Q: Which surface does this antibody Fv cover on its target, a pectinesterase inhibitor domain-containing protein from rosids?

Target: MATTVLKNATDNLNYIEGLIKQTPDPQQERALADCAELYIPVVKYVLPQAIEALSRGHYGFAKYNIADVGKQADNCEKGFSGSSAKSPLTDRNKLVRNLSDIVVAIINVLVKG

Starting binder: VH: QVQLVQSGAEVKKPGSSVKVSCKASGGSIIDISISWVRQAPGQGLEWMGWIITYFDSTNYAQKFQGRVIITADESSNTAYMELNSLKSEDTAVYYCAKKGSPGGGGGSPESPDGFDIWGQGTMVTVSS VL: DIVLTQTPLSLPVSLGDQASISCRSSQSLLNSNGNNYLHWYLQKPGQSPKLLIYKASNRASGVPDRFSGSGSGTDFTLKISRVEAEDLGVYFCSQSFLVKRITFGAGTKLELK

Co-folded model of the target and the binder:
């Protein structure tokens, strides 16, 4: 399940790169660049470390990092608020948030069990 | 803290090319974006382009499009700027600079956005 | 491209004076996230530029509190409350609102009378 979060976060980062290359609206472009800054460490460090932690039974560390992924998806979405056009990432950010929440819930069950 | 160290001064003939290096230390080049900025003697600053190293994605100022190539090499932790078809008006100091990138949200006030680390500059002189 | 117009181009001062430098942008630098993407640099003779103020009003690390930035949208000001000898040099404003088209002002030379 955590590898599914990583796949979706990686897909989002690649999608963001594509939008940055083609976006004509400067305010949208700025918000997309900010989202890239949020997703790069998620893909490169946070999720790989959380996946390794799960494989070693370090559930507290894994849970903290995966919850942070959901927070960064929300922060990316918030960057489009204001008078500009709608976020082009709303569904993609929501999916990453929801998958992150599911993994956190699974970890909570494993810790209690 | 990231530090940027550039290659030494160069003297070139018109029509030739120059490739300036910018080696990062104290951090990985793949985690940052690098811009190249030049300054002709006695003049102001002129942005040439940048690379987002993670994506290997470049953008060039219109003035330099077709003459400049910006690359990065993760294994040597070094960025490069190559300027082709040199003219005497290309005589300048060439800087590499890193965009500020603190932890936290990119849109927040505590997130620096500007060139917070600069290389020492590389003088390129183009003369016949 | 966004044009940045600095005034004055030369500012003679005595040590201890207050100094004020203006940067006017051809279009608004205010993003929908509430930030102004206008930055100030000092370049001393023979040195690389040094970041002083980012996002209009935030001092960079290690910059003395005698430096302050203000303004929004198209009009921005850098103030030095009490000029010291180490403050002499050329001040540049720069915008990163257009992340693919970064530009600089022409500079303001702060020099002794």
């Amino acid at each position: 399940m955590a590898t599914t979060v990583l796949k979706n976060a990686t897909d989002n980062l690649n999608y963001i790169e594509g939008l940055i290359k083609q976006t004509p609206d400067p305010q949208q472009e700025r918000a997309l660049a900010d989202c890239a800054e949020l997703y790069i460490p998620v893909v490169k460090y946070v999720l790989p470390q959380a996946i390794e932690a799960l494989s070693r039974g370090h559930y507290g560390f894994a849970k903290y990092n995966i919850a942070d992924v959901g927070k960064q998806a929300d922060n990316c979405e918030k960057g489009f608020s204001g008078s500009s056009a709608k976020s082009p990432l709303t569904d993609r950010n929501k999916l990453v948030r929801n998958l992150s929440d599911i993994v956190v819930a699974i970890i909570n069950v494993l810790v209690k069990g | 803290q990231v530090q940027l160290v550039q290659s030494g001064a160069e003297v070139k003939k018109p029509g030739s090319s120059v490739k300036v290096s910018c080696k990062a230390s104290g951090g990985s080049i793949i985690d940052i974006s690098i811009s190249w900025v030049r300054q002709a003697p006695g003049q102001g600053l002129e942005w040439m382009g940048w690379i987002i190293t993670y994506f290997d994605s470049t953008n060039y100022a219109q003035k330099f499009q077709g003459r400049v190539i910006i690359t990065a090499d993760e294994s040597s932790n070094t960025a490069y700027m190559e300027l082709n078809s040199l003219k005497s008006e290309d005589t300048a100091v060439y800087y590499c600079a890193k965009k500020g990138s603190p932890g936290g949200g990119g849109g927040s006030p505590e997130s620096p956005d500007g060139f917070d680390i600069w290389g020492q500059g590389t003088m390129v002189t183009v003369s016949s | 491209d966004i044009v940045l117009t600095q005034t004055p181009l030369s500012l003679p001062v005595s040590l201890g004076d207050q100094a004020s430098i203006s940067c006017r942008s051809s279009q608004s630098l205010l993003n929908s996230n509430g930030n102004n993407y206008l930055h100030w640099y000092l370049q001393k003779p023979g040195q690389s530029p040094k970041l002083l103020i980012y996002k209009a009003s935030n001092r960079a690390s290690g910059v003395p509190d005698r430096f302050s930035g203000s303004g929004s949208g198209t009009d921005f000001t850098l103030k030095i409350s009490r000029v010291e000898a180490e403050d002499l040099g050329v001040y540049f404003c720069s915008q990163s609102f257009l992340v693919k088209r970064i530009t600089f002002g022409a500079g303001t030379k702060l020099e002794l009378k």

A: A largely helical face, with a hydrophobic patch at Leu13, Ile20 and Ile40 beside charged Glu29, Arg30, Asp34 and Glu37. Heavy and light chain residues carry H: and L:, numbered sequentially along each chain; target residues have no prefix. All structures and binding outcomes here are computed, not measured. Each variant is compared with the baseline, the best design so far.

Q: L:Asn33 grazes Asp34, and L:Tyr37 rests against Arg30. Would L:N33D/L:Y37A make predicted binding worse or better?

A: Much worse, with no reliable pose. Losing the ring and placing an acid near Asp34 could each contribute.

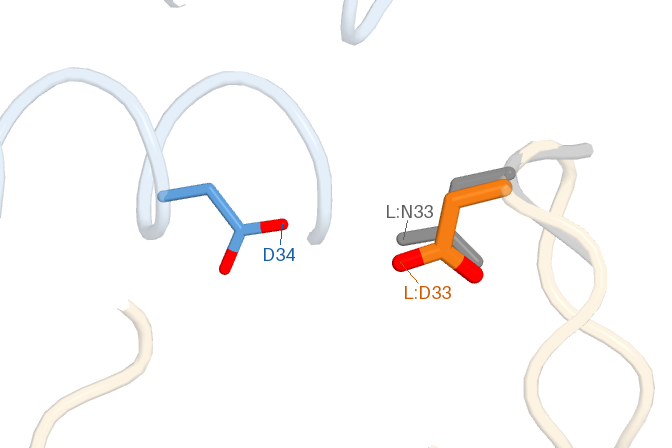
L:N33D near Asp34, overlaid on the earlier pose, with the old side chain gray, the new one orange and target residues blue. The close-ups each come from a single predicted structure, whose polar contacts are dashed; the description keeps to bonds found in a majority of the models.

Q: H:Ile30 brushes Lys44, and H:Lys99 forms a salt bridge with Glu37. What happens to binding with H:I30T/H:K99R?

A: It likely goes up, and this becomes the baseline. H:Thr30 hydrogen-bonds to Lys44, while H:Arg99 bridges both Asp34 and Glu37, as its broad guanidinium allows. H:Ser28 also gains a bond to Lys44. Either edit could be responsible.

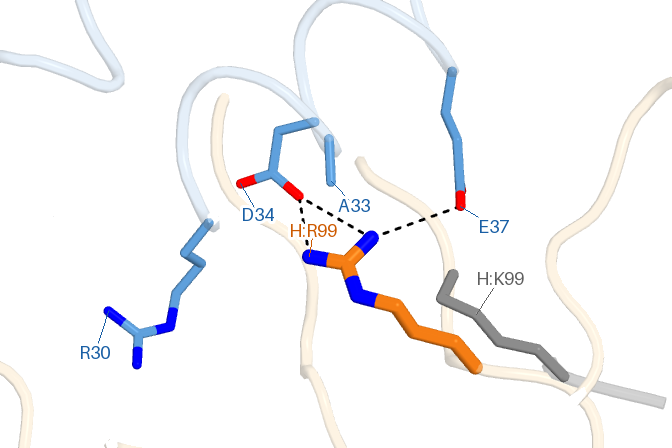
H:K99R with Arg30, Ala33, Asp34 and Glu37.

Q: H:Arg99 holds those two acids, and H:Ser101 hydrogen-bonds to Glu37. Does H:R99N/H:S101N at least match the baseline?

A: No, it is predicted to fall far short, without a dependable pose. Short, neutral asparagine probably cannot replace arginine's salt bridges, though the second edit may also matter.

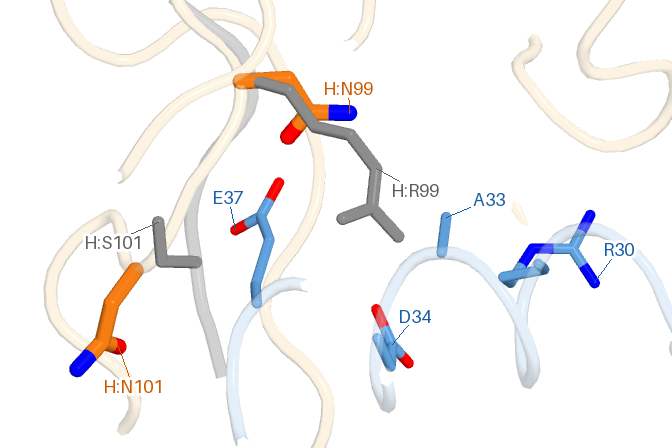
H:R99N/H:S101N overlaid on the earlier pose, with Arg30, Ala33, Asp34 and Glu37.

Q: H:Glu110 skims Asp34, to which the backbone of H:Ser111 hydrogen-bonds. Would H:E110N/H:S111E hurt the grip?

A: Yes, predicted binding weakens. Neither new residue keeps a steady contact, and H:Pro109 leaves Lys78. The loop may sit less well, despite new light chain contacts.

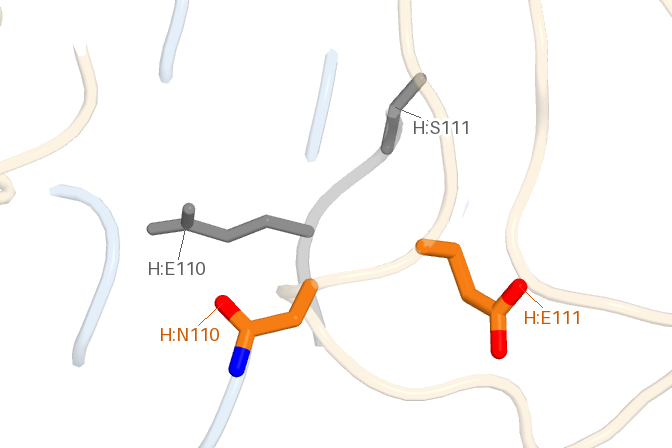
H:E110N/H:S111E, with the old binder overlaid on the new pose and no target residue close enough to draw.

Q: L:Tyr37 lies against Arg30, and L:Leu98 against Pro26. How would you rate L:Y37R/L:L98K for binding?

A: Very harmful, most likely; no credible pose emerges. Both edits replace packing side chains with positive charges near Arg30, which may repel them.

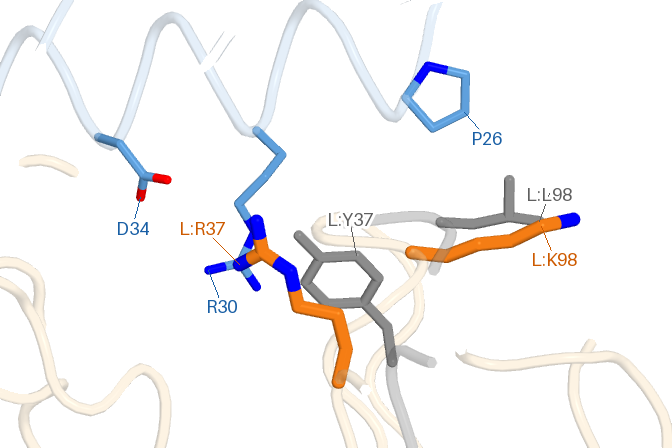
L:Y37R/L:L98K with Pro26, Arg30 and Asp34.

Q: H:Ser33 hydrogen-bonds to Glu37. Does H:S33I bring stronger binding?

A: Yes, stronger binding is predicted, and the edit is kept. Isoleucine packs against Glu37 instead. With H:Arg99 already pairing with that charge, a close nonpolar fit may be worth more than another hydrogen bond.

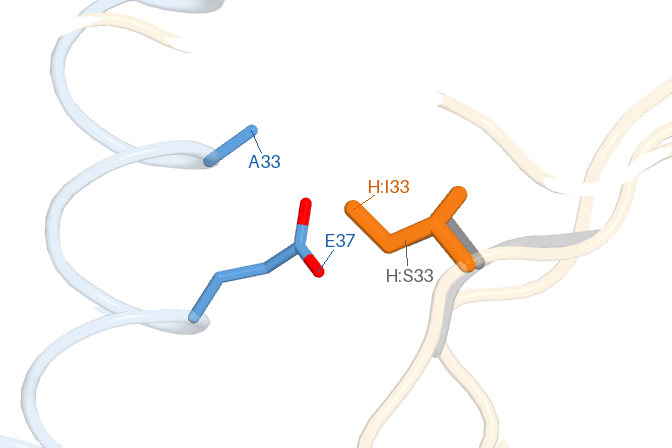
H:S33I with Ala33 and Glu37.

Q: With H:Ile33 against Glu37, would H:I33Q make predicted binding worse or better?

A: Much worse. Glutamine hardly reaches Glu37, the pose shifts, and packing by H:Ile52 on Ile20 and H:Phe55 on Ile16 disappears. A longer, flexible polar side chain seems to fit poorly here.

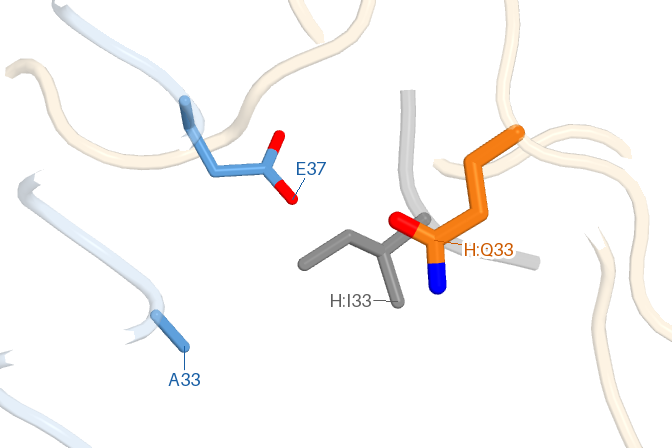
H:I33Q with Ala33 and Glu37.

Q: H:Tyr54 covers Leu13, Ile40 and Lys44; H:Ser57 grazes Lys21; H:Gly105 has no steady partner; H:Asp113 pairs with Arg30. What happens with H:Y54W/H:S57Y/H:G105L/H:D113L?

A: Binding likely drops sharply. Tryptophan keeps the same partners, H:Tyr57 reaches Ile20, Lys21 and Glu29, and H:Leu105 meets Val46, but H:Leu113 loses the salt bridge. Added contacts do not ensure a better fit, and no single edit can be blamed.

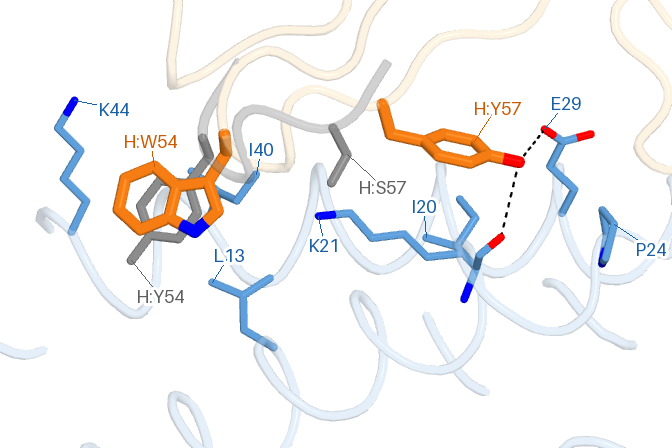
H:Y54W/H:S57Y with surrounding target residues, including Leu13, Ile20, Lys21, Glu29, Ile40 and Lys44.

Q: H:Ser57 only brushes Lys21, and H:Gly105 lacks a stable contact. Does H:S57I/H:G105Y at least match the baseline?

A: No, it is predicted to fall far below. The binder docks differently, with H:Ile57 on Glu17 and H:Tyr105 among Ile20, Ala33, Ala36, Glu37 and Ile40. The added bulk may not suit the original arrangement.

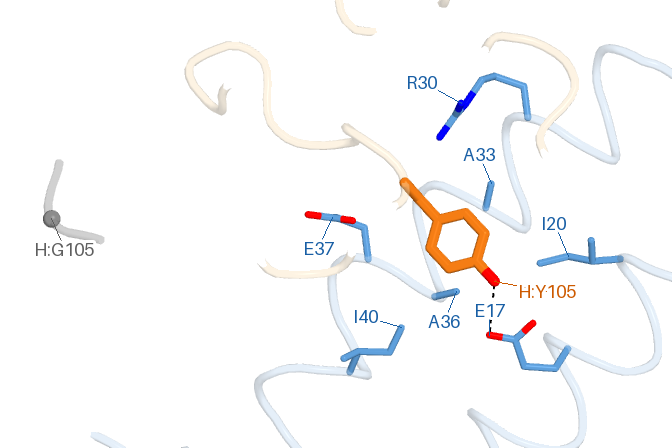
H:G105Y near Glu17, Ile20, Ala33, Glu37 and Ile40, with the old binder overlaid on the new pose.

Q: L:Tyr37 leans on Arg30. Would L:Y37R alone hurt the grip?

A: Yes, severely in the prediction, leaving no reliable pose. This isolates the edit: trading an aromatic ring for a like charge beside Arg30 appears sufficient to disrupt the interface.

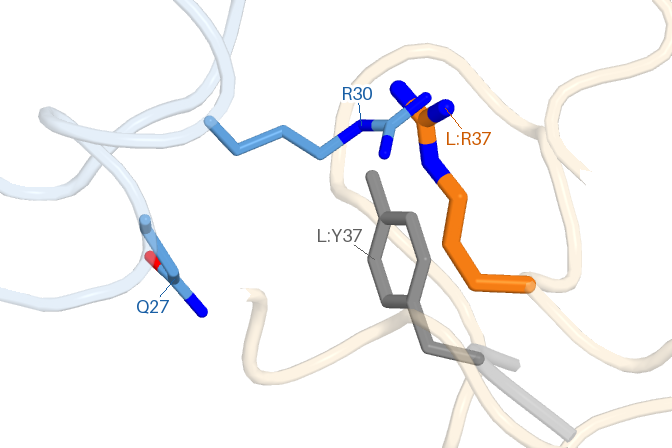
L:Y37R with Gln27 and Arg30.

Q: H:Ser28 bonds to Lys44, H:Tyr54 covers Leu13, Ile40 and Lys44, H:Gly100 skims Glu37, and L:Tyr37 meets Arg30. How would you rate H:S28T/H:Y54H/H:G100S/L:Y37R?

A: Very harmful, most likely, with no trustworthy pose. L:Y37R could explain that alone, so the heavy chain edits cannot be judged.

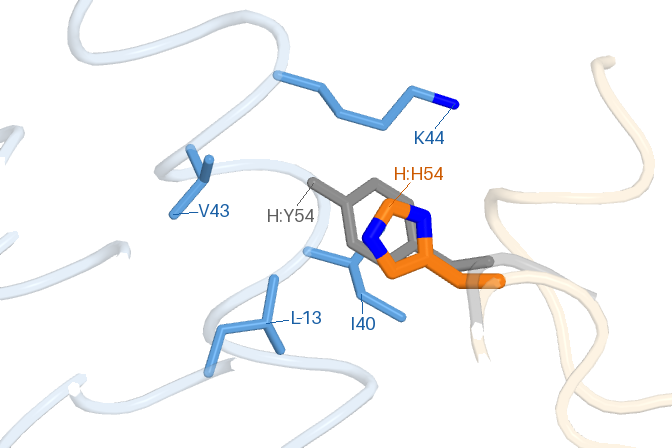
H:Y54H with Leu13, Ile40, Val43 and Lys44.

Q: L:Asn31 packs against and hydrogen-bonds to Gln27, while L:Tyr37 rests on Arg30. Does L:N31S/L:Y37Q bring stronger binding?

A: No, predicted binding weakens greatly. Serine scarcely touches Gln27, though glutamine still lies against Arg30. An aromatic face may suit arginine better than an amide does, but the two edits are not separated.

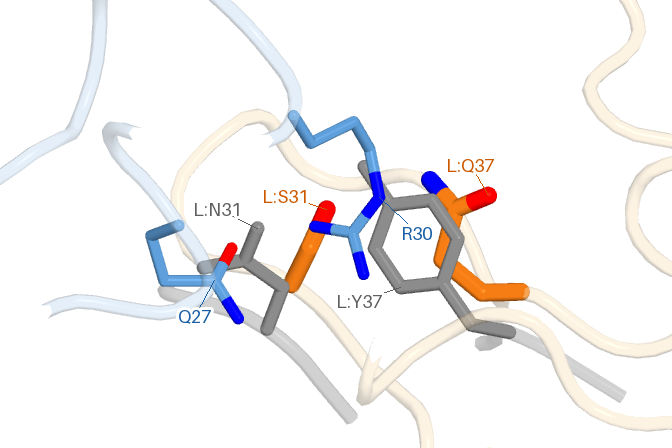
L:N31S/L:Y37Q with Gln27 and Arg30.

Q: H:Gly103 has no steady partner, and L:Asn31 bonds to Gln27. Would H:G103Y/L:N31D make predicted binding worse or better?

A: Better, and both edits join the baseline. H:Tyr103 packs against Leu38, Pro41, Asp68 and Gln72, and hydrogen-bonds to Asp68. L:Asp31 moves to Gly82, while L:Ser32 and L:Asn33 bond to nearby target backbone. The ring plausibly fills unused surface, but the light chain's adjustment could also help.

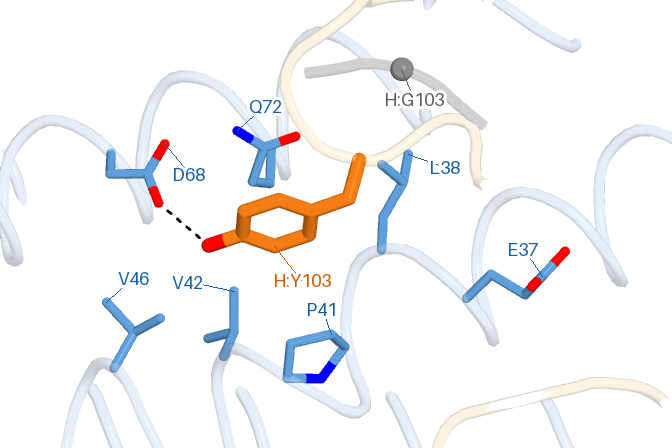
H:G103Y with surrounding target residues, including Leu38, Pro41, Asp68 and Gln72.

Q: H:Thr53 has no steady contact, H:Ser57 grazes Ile20 and Lys21, H:Asp113 pairs with Arg30, and L:Val99 packs against Glu29 and Arg30. What happens with H:T53P/H:S57T/H:D113N/L:V99L?

A: Binding likely goes up, and all four are kept. H:Pro53 stays off the target, H:Thr57 packs against Lys21, and L:Leu99 keeps valine's partners. H:Asn113 trades the salt bridge for a hydrogen bond to Asp34. Shedding a negative charge beside the target's acids may help, though no edit is isolated.

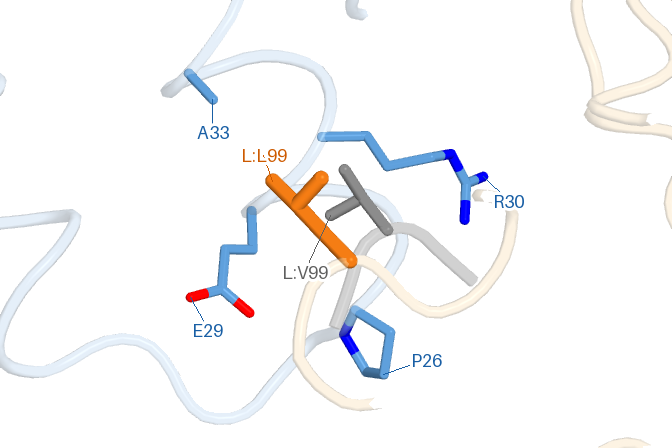
L:V99L with Pro26, Glu29, Arg30 and Ala33.

Q: H:Ile33 packs against Glu37, H:Gly106's backbone bonds to Lys71, L:Asp31 now brushes Arg30, and L:Asn33 bonds to the backbone of Gly79 and Ser81. Does H:I33T/H:G106D/L:D31W/L:N33D at least match the baseline?

A: No, it is predicted to fall far short. H:Thr33 bonds to Glu37, and L:Trp31 reaches Gln27, Arg30 and Gly79, but both new aspartates lose their predecessors' bonds. Aspartate's side chain cannot donate hydrogen bonds as asparagine's does, which may explain part of the loss.

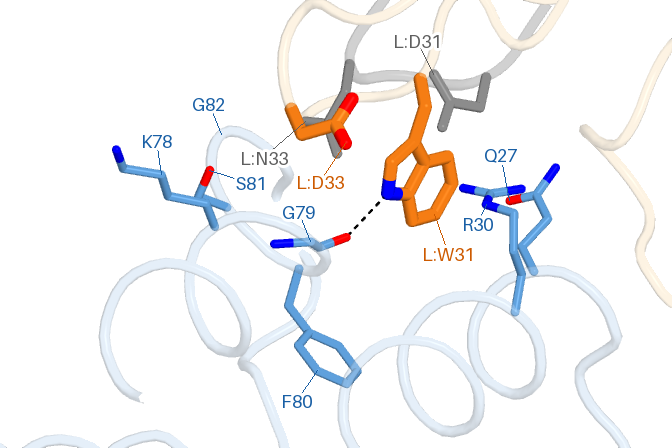
L:D31W/L:N33D with Gln27, Arg30 and the stretch from Lys78 to Gly82.

Q: Which design is best overall?

A: The one carrying H:I30T/H:S33I/H:T53P/H:S57T/H:K99R/H:G103Y/H:D113N/L:N31D/L:V99L. It is predicted to bind far better than the start, with a confidently modelled interface.

Its sequence: VH: QVQLVQSGAEVKKPGSSVKVSCKASGGSITDIIISWVRQAPGQGLEWMGWIIPYFDTTNYAQKFQGRVIITADESSNTAYMELNSLKSEDTAVYYCAKRGSPYGGGGSPESPNGFDIWGQGTMVTVSS VL: DIVLTQTPLSLPVSLGDQASISCRSSQSLLDSNGNNYLHWYLQKPGQSPKLLIYKASNRASGVPDRFSGSGSGTDFTLKISRVEAEDLGVYFCSQSFLLKRITFGAGTKLELK

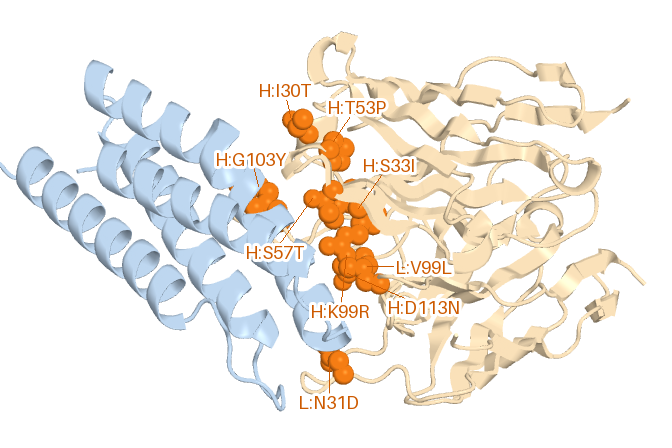
The whole final complex, with the target pale blue, the binder pale orange and side chains that differ from the start as orange spheres.

Q: What does this target want from a binder?

A: The single edits give the clearest evidence: the predictions favor isoleucine at H:33 against Glu37, and tyrosine over arginine at L:37 against Arg30.

From combined edits, they favor arginine at H:99 spanning Asp34 and Glu37, neutral asparagine at H:113, small hydroxyl side chains at H:30 and H:57, and tyrosine at H:103 reaching Leu38, Pro41 and Asp68. The best design also keeps aromatic H:Tyr54 and H:Phe55 over the Leu13 patch, H:Asp31 against Lys44 and Tyr45, L:Lys100 paired with Glu29, and L:Ser32 and L:Asn33 bonded to the backbone around Ser81.

They disfavor glutamine at H:33 and every tested replacement of L:Tyr37. Less certainly, since other edits came along, they advise against aspartate at L:33, bulky residues at H:57, and replacing the glycines at H:105 and H:106, whose backbones bond to Lys71.